The target is a HEAT repeat domain-containing protein from Chloroflexota: MTDPDPNVVRQLLAELRDFDKEKRRTAVMKLGMIGGEEAVQTLIMVVKNRNEDLIVRGRAALMLGKLGDTRAVGPLIEALDAPGYQTRLYAVQSLGKLGDQRAIGPLLRMFETSHDKFREAARESLRRLGYDPEREKATEATAEVESKSER

The starting design is a 92-residue minibinder: DDDDELVDFNIELIVEADEDGDPGAKILIKYLLKSLDGIEKALKAIAKEDSKELKKIKKANDKTTDRKEKKKRAKKFVKKQAKPAEKVLKKQ

Structure prediction before any mutation:
Amino acid sequence: MTDPDPNVVRQLLAELRDFDKEKRRTAVMKLGMIGGEEAVQTLIMVVKNRNEDLIVRGRAALMLGKLGDTRAVGPLIEALDAPGYQTRLYAVQSLGKLGDQRAIGPLLRMFETSHDKFREAARESLRRLGYDPEREKATEATAEVESKSER
Amino acid sequence: DDDDELVDFNIELIVEADEDGDPGAKILIKYLLKSLDGIEKALKAIAKEDSKELKKIKKANDKTTDRKEKKKRAKKFVKKQAKPAEKVLKKQ
């Protein structure tokens, strides 16, 4: 796949700075669909921006999973605690798609502390990472009992 | 707000289908990138036209964790939408 047209990328970067959130919502989707090096770097900045529109942040989280660059892993782990239900849910999903083992701990914590769609999303993403939280939890509990000394 | 949620779910389906290089996803993405009314407006129009189908897929996906089944539904829906999008692209 050829690199995207630099003029198109420059225009989308400008639209991501527009005061109109609808223009930013459109630009984030287009940039994620076009892809490329600047898309990854820019979408990482968008997902980290605590002042950004929640839909824009969520779409950035989703698109980073699509783009497949593991530089997004740290930012997406931080986004697990971000405001916005969709931002958090897409961060969970994208971490599973990126396939980086760094996400296992954070996703396991979400699996253990959630009771809804987040728990199921964390389970699926953990499984994509090669980690079965039900089996690993059972194995860990067995090891703890065997090694645990009384008081 | 409801329309925004369906728009985002449609994007999820497109991204899911595109993960495997689905031809329909590539066509639909190309159409959306060239839309005269912008990608957001185009996705909202699709959500209105196919809202019943999108809600049906969302309900089915909520009942299963089988990623293969979810991907199959995404590809089917995206393929359905790619056909008219391809016709519009050829006229331009």

The site spans several target helices, with nonpolar and aromatic surface at Met29, Met33, Leu62, Met63 and Tyr90 among charged residues such as Glu22, Arg59, Lys66, Glu124 and Arg128. All structures here, and all verdicts on whether binding rises, falls or holds, are computed rather than measured.

## Round 1

Binder Ile11 rests on target Met29 and Arg59, binder Glu40 pairs with that arginine, and binder Arg67 lies against target Glu124 and Arg128. How does complex formation fare with arginine in place of Ile11 and aspartate in place of both Glu40 and Arg67?

It is predicted to be strongly disfavoured. No reliable pose emerges, though arginine at position 11 may be repelled by target Arg59.

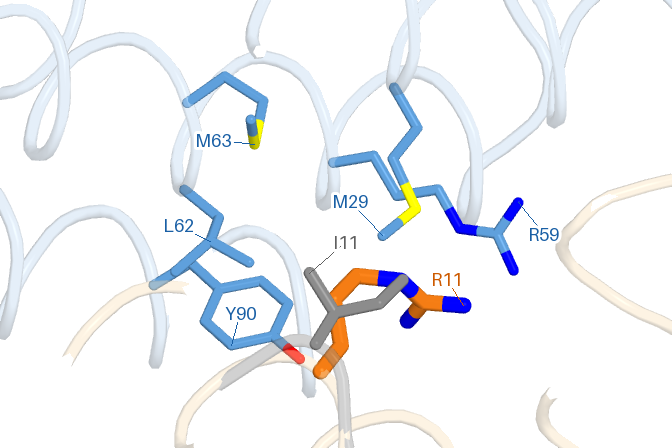
Arginine (orange) in place of binder Ile11 (gray), with target residues including Met29 and Arg59 (blue). The close-ups each come from a single predicted structure, whose polar contacts are dashed; a bond that most other predictions lack is treated as absent in the text.

## Round 2

Binder Asp8 and Glu40 form salt bridges with target Arg59, and binder Asp18 with target Lys66. Does glutamate in place of Asp8 and Asp18, with aspartate in place of Glu40, weaken binding?

No, predicted binding is stronger, and this becomes the best design so far. The Arg59 bridges persist, binder Glu18 only grazes Lys66, and binder Glu19 and Leu33 gain contact with target Lys97 and Met33, respectively. With charges unchanged, altered reach may improve the fit, but no single mutation can be credited.

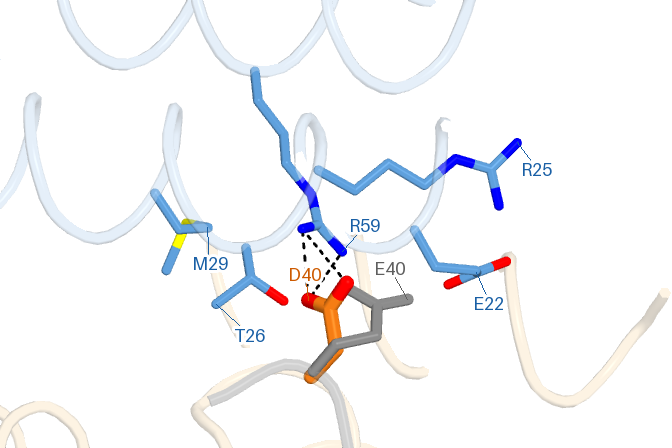
Aspartate in place of binder Glu40, with target Glu22 and Arg59.

## Round 3

Binder Glu8 pairs with target Arg59 and has a backbone hydrogen bond with target Tyr90, while binder Glu18 grazes target Lys66. Is isoleucine in place of Glu8, with aspartate in place of Glu18, likely to make the binder stickier?

No, it is predicted to be far less sticky. Asp18 recovers the Lys66 bridge, but Ile8 merely leans on Tyr90. Losing the charge pairing at position 8 is the likelier cost.

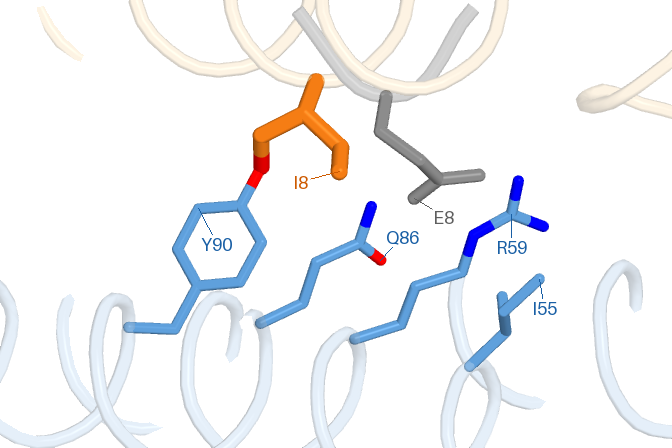
Isoleucine in place of binder Glu8, with target Arg59 and Tyr90.

## Round 4

Binder Ile14 has no lasting target contact, while binder Glu19 and Asp40 pair with target Arg128 and Arg59, respectively. What happens to recognition with tyrosine in place of Ile14 and Asp40, and aspartate in place of Glu19?

Predicted recognition suffers badly. Without a trustworthy pose the cause is uncertain, though shortening one acid and removing another could break their salt bridges.

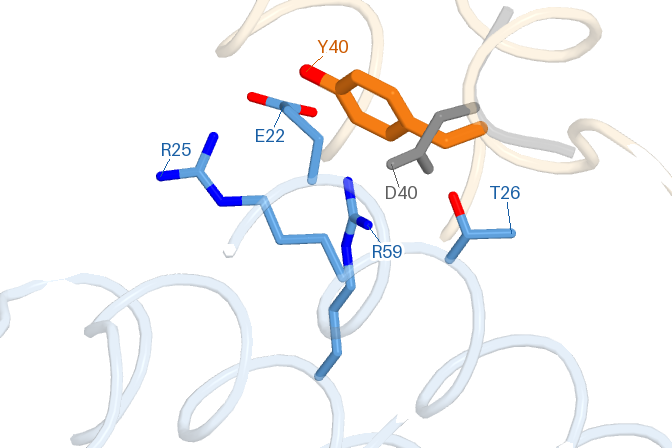
Tyrosine in place of binder Asp40, with target Glu22 and Arg59.

## Round 5

Binder Ile39 sits against target Met29 and Lys30. What does threonine in place of Ile39 do to complex formation?

Formation is predicted to be favoured, and the mutation is kept. Thr39 holds the same contacts, while binder Lys44 gains a salt bridge with target Glu22 and binder Asp4 settles against target Ile55. A smaller, more polar side chain may let the binder seat better beside charged Lys30.

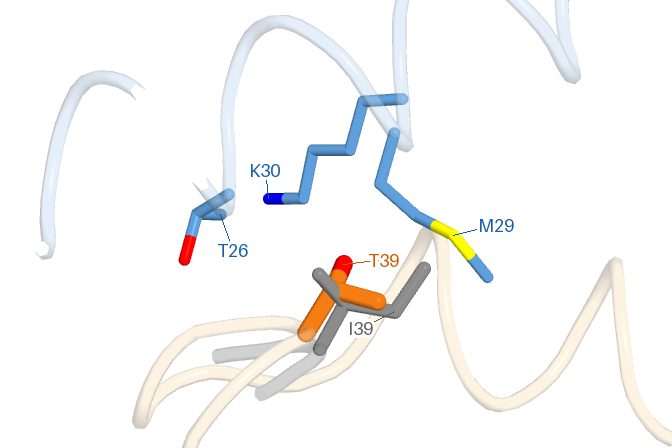
Threonine in place of binder Ile39, with target Thr26, Met29 and Lys30.

## Round 6

Binder Ile29 touches target Met33, and binder Thr39 and Leu43 touch target Met29. Is binding weaker with methionine in place of Ile29, glutamine in place of Thr39 and isoleucine in place of Leu43?

Yes, it is predicted to be weaker. The new methionine still reaches Met33, but Gln39 and Ile43 both lose target Met29, suggesting that packing there depends on side-chain shape.

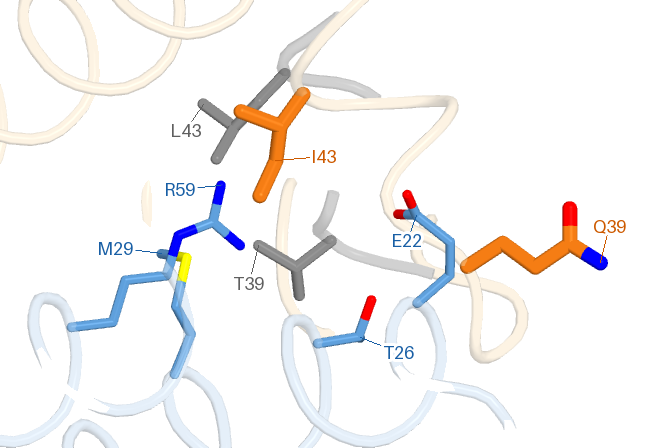
Glutamine and isoleucine in place of binder Thr39 and Leu43, the old binder overlaid on the new pose, with target Thr26 and Met29.

## Round 7

Binder Phe9 brushes target Tyr90, binder Ile11 nestles against target Met29, Arg59 and Leu62, and binder Asp40 pairs with Arg59. Is the binder likely to be stickier with histidine in place of Phe9, tryptophan in place of Ile11 and tyrosine in place of Asp40?

No, it is expected to be much less sticky. His9 makes no steady contact, Trp11 lies on target Met29, Met33 and Met63, and Tyr40 trades its salt bridge for packing. Binder Glu19 also loses its bridge to target Arg128, so the added bulk may displace the first helix.

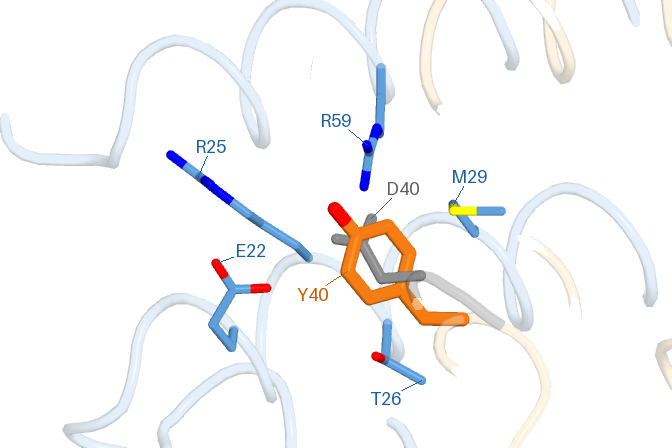
Tyrosine in place of binder Asp40, with target Thr26, Met29 and Arg59.

## Round 8

Binder Lys70 forms a salt bridge with target Glu124. How does arginine in place of Lys70 affect recognition?

Predicted recognition looks essentially the same, and lysine stays. Arginine keeps the bridge, suggesting that either positive side chain serves.

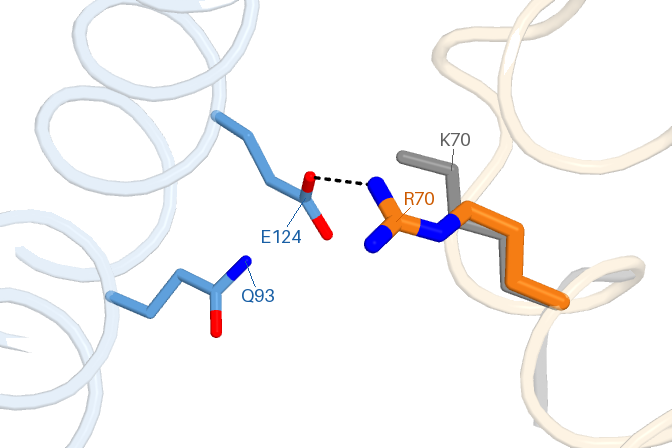
Arginine in place of binder Lys70, with target Gln93 and Glu124.

## Round 9

Binder Leu43 touches target Met29, and binder Arg67 lies along target Glu124 and Arg128. How does complex formation respond to methionine in place of Leu43 and lysine in place of Arg67?

It is predicted to be disfavoured. Met43 scarcely reaches Met29, and Lys67 gains a bridge to Glu124 as binder Lys70 loses its own. Either looser packing or rearranged charges could be responsible.

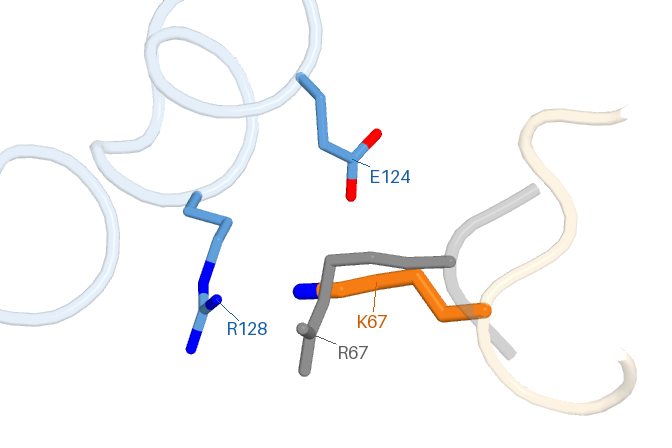
Lysine in place of binder Arg67, with target Glu124 and Arg128.

## Round 10

Binder Val15 fits against target Leu62, Met63 and Lys66, while binder Glu19 touches target Lys97 and pairs with target Arg128. Does methionine in place of Val15, with asparagine in place of Glu19, weaken binding?

Yes, modelled binding is far weaker. Met15 exchanges Leu62 for target Met33, and Asn19 has no lasting contact. Methionine may be too long here, and neutral asparagine cannot form a salt bridge.

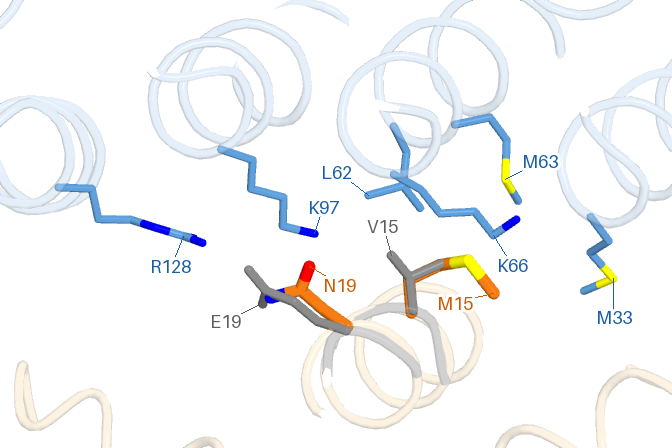
Methionine and asparagine in place of binder Val15 and Glu19, with target Leu62, Met63 and Arg128.

## Round 11

Binder Glu12 rests on target Tyr90 and hydrogen-bonds to target Gln93, while binder Val15 covers target Leu62 and Met63. Is glutamine in place of Glu12, with asparagine in place of Val15, likely to add stickiness?

No, predicted stickiness falls sharply. Gln12 preserves its contacts, whereas Asn15 only skims its neighbours. A polar amide probably suits this nonpolar patch poorly.

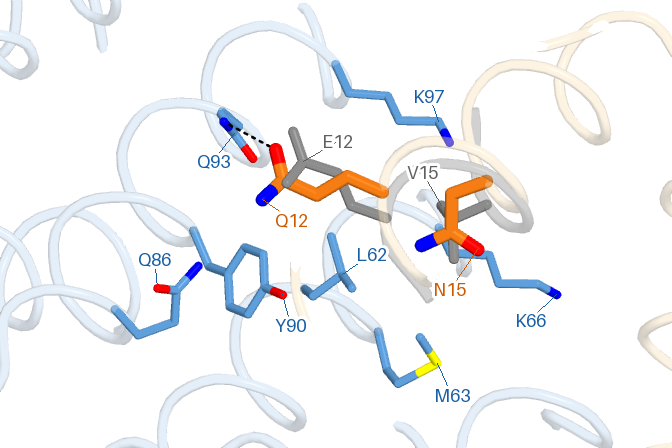
Glutamine and asparagine in place of binder Glu12 and Val15, with target Leu62, Met63 and Tyr90.

## Round 12

Binder Glu12 contacts target Tyr90 and Gln93, and binder Leu32 lightly touches target Met29, Lys30 and Met33. What does phenylalanine in place of both Glu12 and Leu32 mean for recognition?

Predicted recognition improves, and both mutations join the best design so far. Phe12 lies against Tyr90 and Gln93, Phe32 settles on Met33, and binder Arg67 gains a bridge to target Glu124. Aromatic rings often pack well with tyrosine and methionine, so either mutation or both may help.

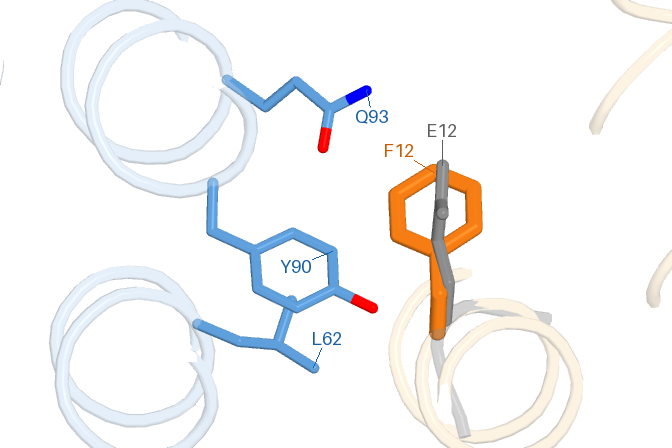
Phenylalanine in place of binder Glu12, with target Leu62, Tyr90 and Gln93.

## Round 13

Binder Glu8 engages target Arg59 and Tyr90. What is the outcome for complex formation of aspartate in place of Glu8?

It is predicted to be essentially unaffected, and glutamate stays. Asp8 keeps the salt bridge and backbone hydrogen bond, so charge seems to matter more than length.

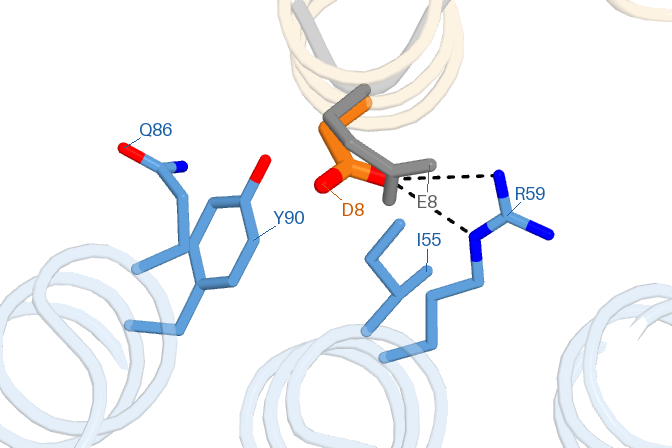
Aspartate in place of binder Glu8, with target Arg59 and Tyr90.

## Round 14

Binder Phe12 rests on target Tyr90 and Gln93, and binder Ile29 on target Met33. Does isoleucine in place of Phe12, with leucine in place of Ile29, make a weaker binder?

Yes, it is predicted to be far weaker. Leu29 retains Met33, but Ile12 contacts target Leu62 instead, and binder Val15 loses that leucine. Reaching Tyr90, as glutamate, glutamine and phenylalanine all do, may matter more than being nonpolar.

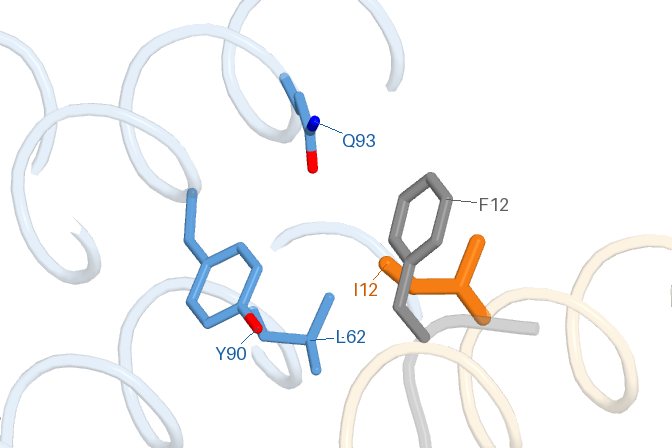
Isoleucine in place of binder Phe12, with target Leu62, Tyr90 and Gln93.

## Round 15

Binder Asp62 forms a salt bridge with target Lys117. Is tryptophan in place of Asp62 likely to make the binder stickier?

No, predicted binding is about the same, and aspartate stays. Trp62 lies against Lys117, so the bridge appears dispensable.

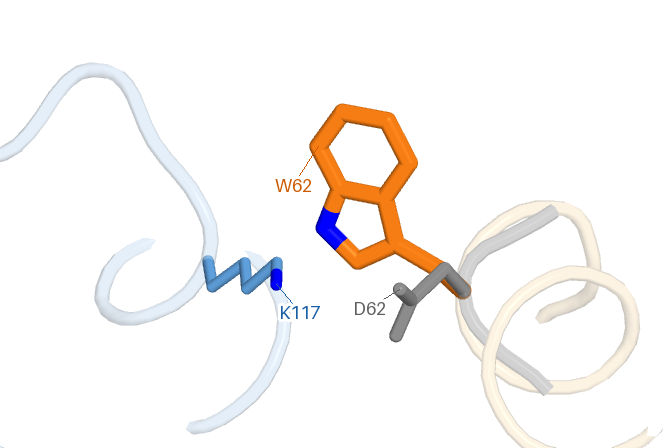
Tryptophan in place of binder Asp62, with target Lys117.

## Round 16

Binder Glu18 touches target Lys66, binder Asp62 pairs with target Lys117, and binder Thr65 grazes target Glu120 and Arg127 from a loop. How is recognition affected by aspartate in place of Glu18, alanine in place of Asp62 and serine in place of Thr65?

Computed recognition looks much the same, and none is kept. Asp18 bridges to Lys66, Ala62 loses contact, and Ser65 brushes Arg127. These positions may be tolerant, or the effects may cancel.

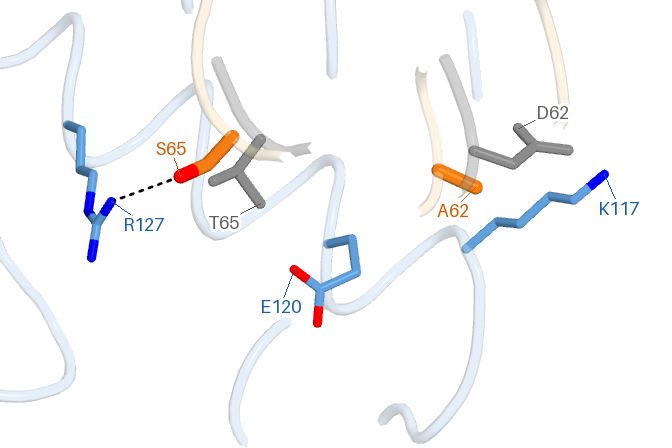
Serine and alanine in place of binder Thr65 and Asp62, with target Lys117, Glu120 and Arg127.

## What does this target want from a binder?

The best design overall, predicted to bind far better than the start, combines rounds 2, 5 and 12: DDDDELVEFNIFLIVEAEEDGDPGAKILIKYFLKSLDGTDKALKAIAKEDSKELKKIKKANDKTTDRKEKKKRAKKFVKKQAKPAEKVLKKQ

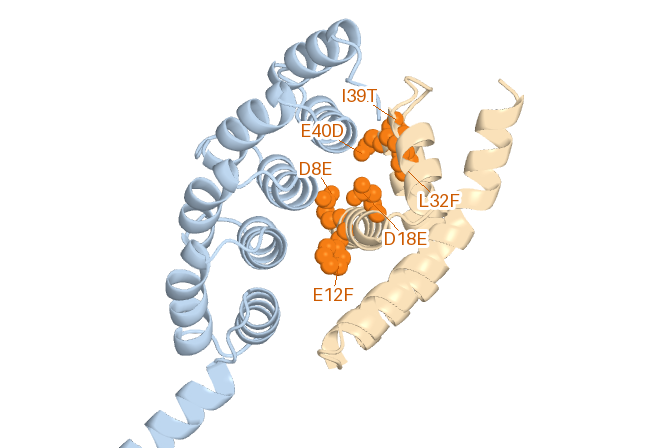
The final complex, with the target pale blue, the binder pale orange and side chains that differ from the start as orange spheres.

On the binder's first helix, the predictions favour compact nonpolar residues: Ile11 against target Met29 and Arg59, and Val15 against target Leu62 and Met63. They also favour either acid at binder position 8 for target Arg59, glutamate at 19 for target Arg128, and a residue at 12 that reaches target Tyr90, with phenylalanine doing best alongside binder Phe32.

Elsewhere they favour nonpolar binder residues at 29, 32 and 33 around target Met33, threonine at 39 and leucine at 43 on target Met29, an acid at 40, and positive residues at 67 and 70 facing target Glu124. Binder position 62 appears tolerant.

The predictions discourage removing the acids at binder positions 8, 19 and 40, bulky residues at 11, isoleucine at 12, and long or polar residues at 15. These warnings are inferences, since each comes from mutations tried in combination.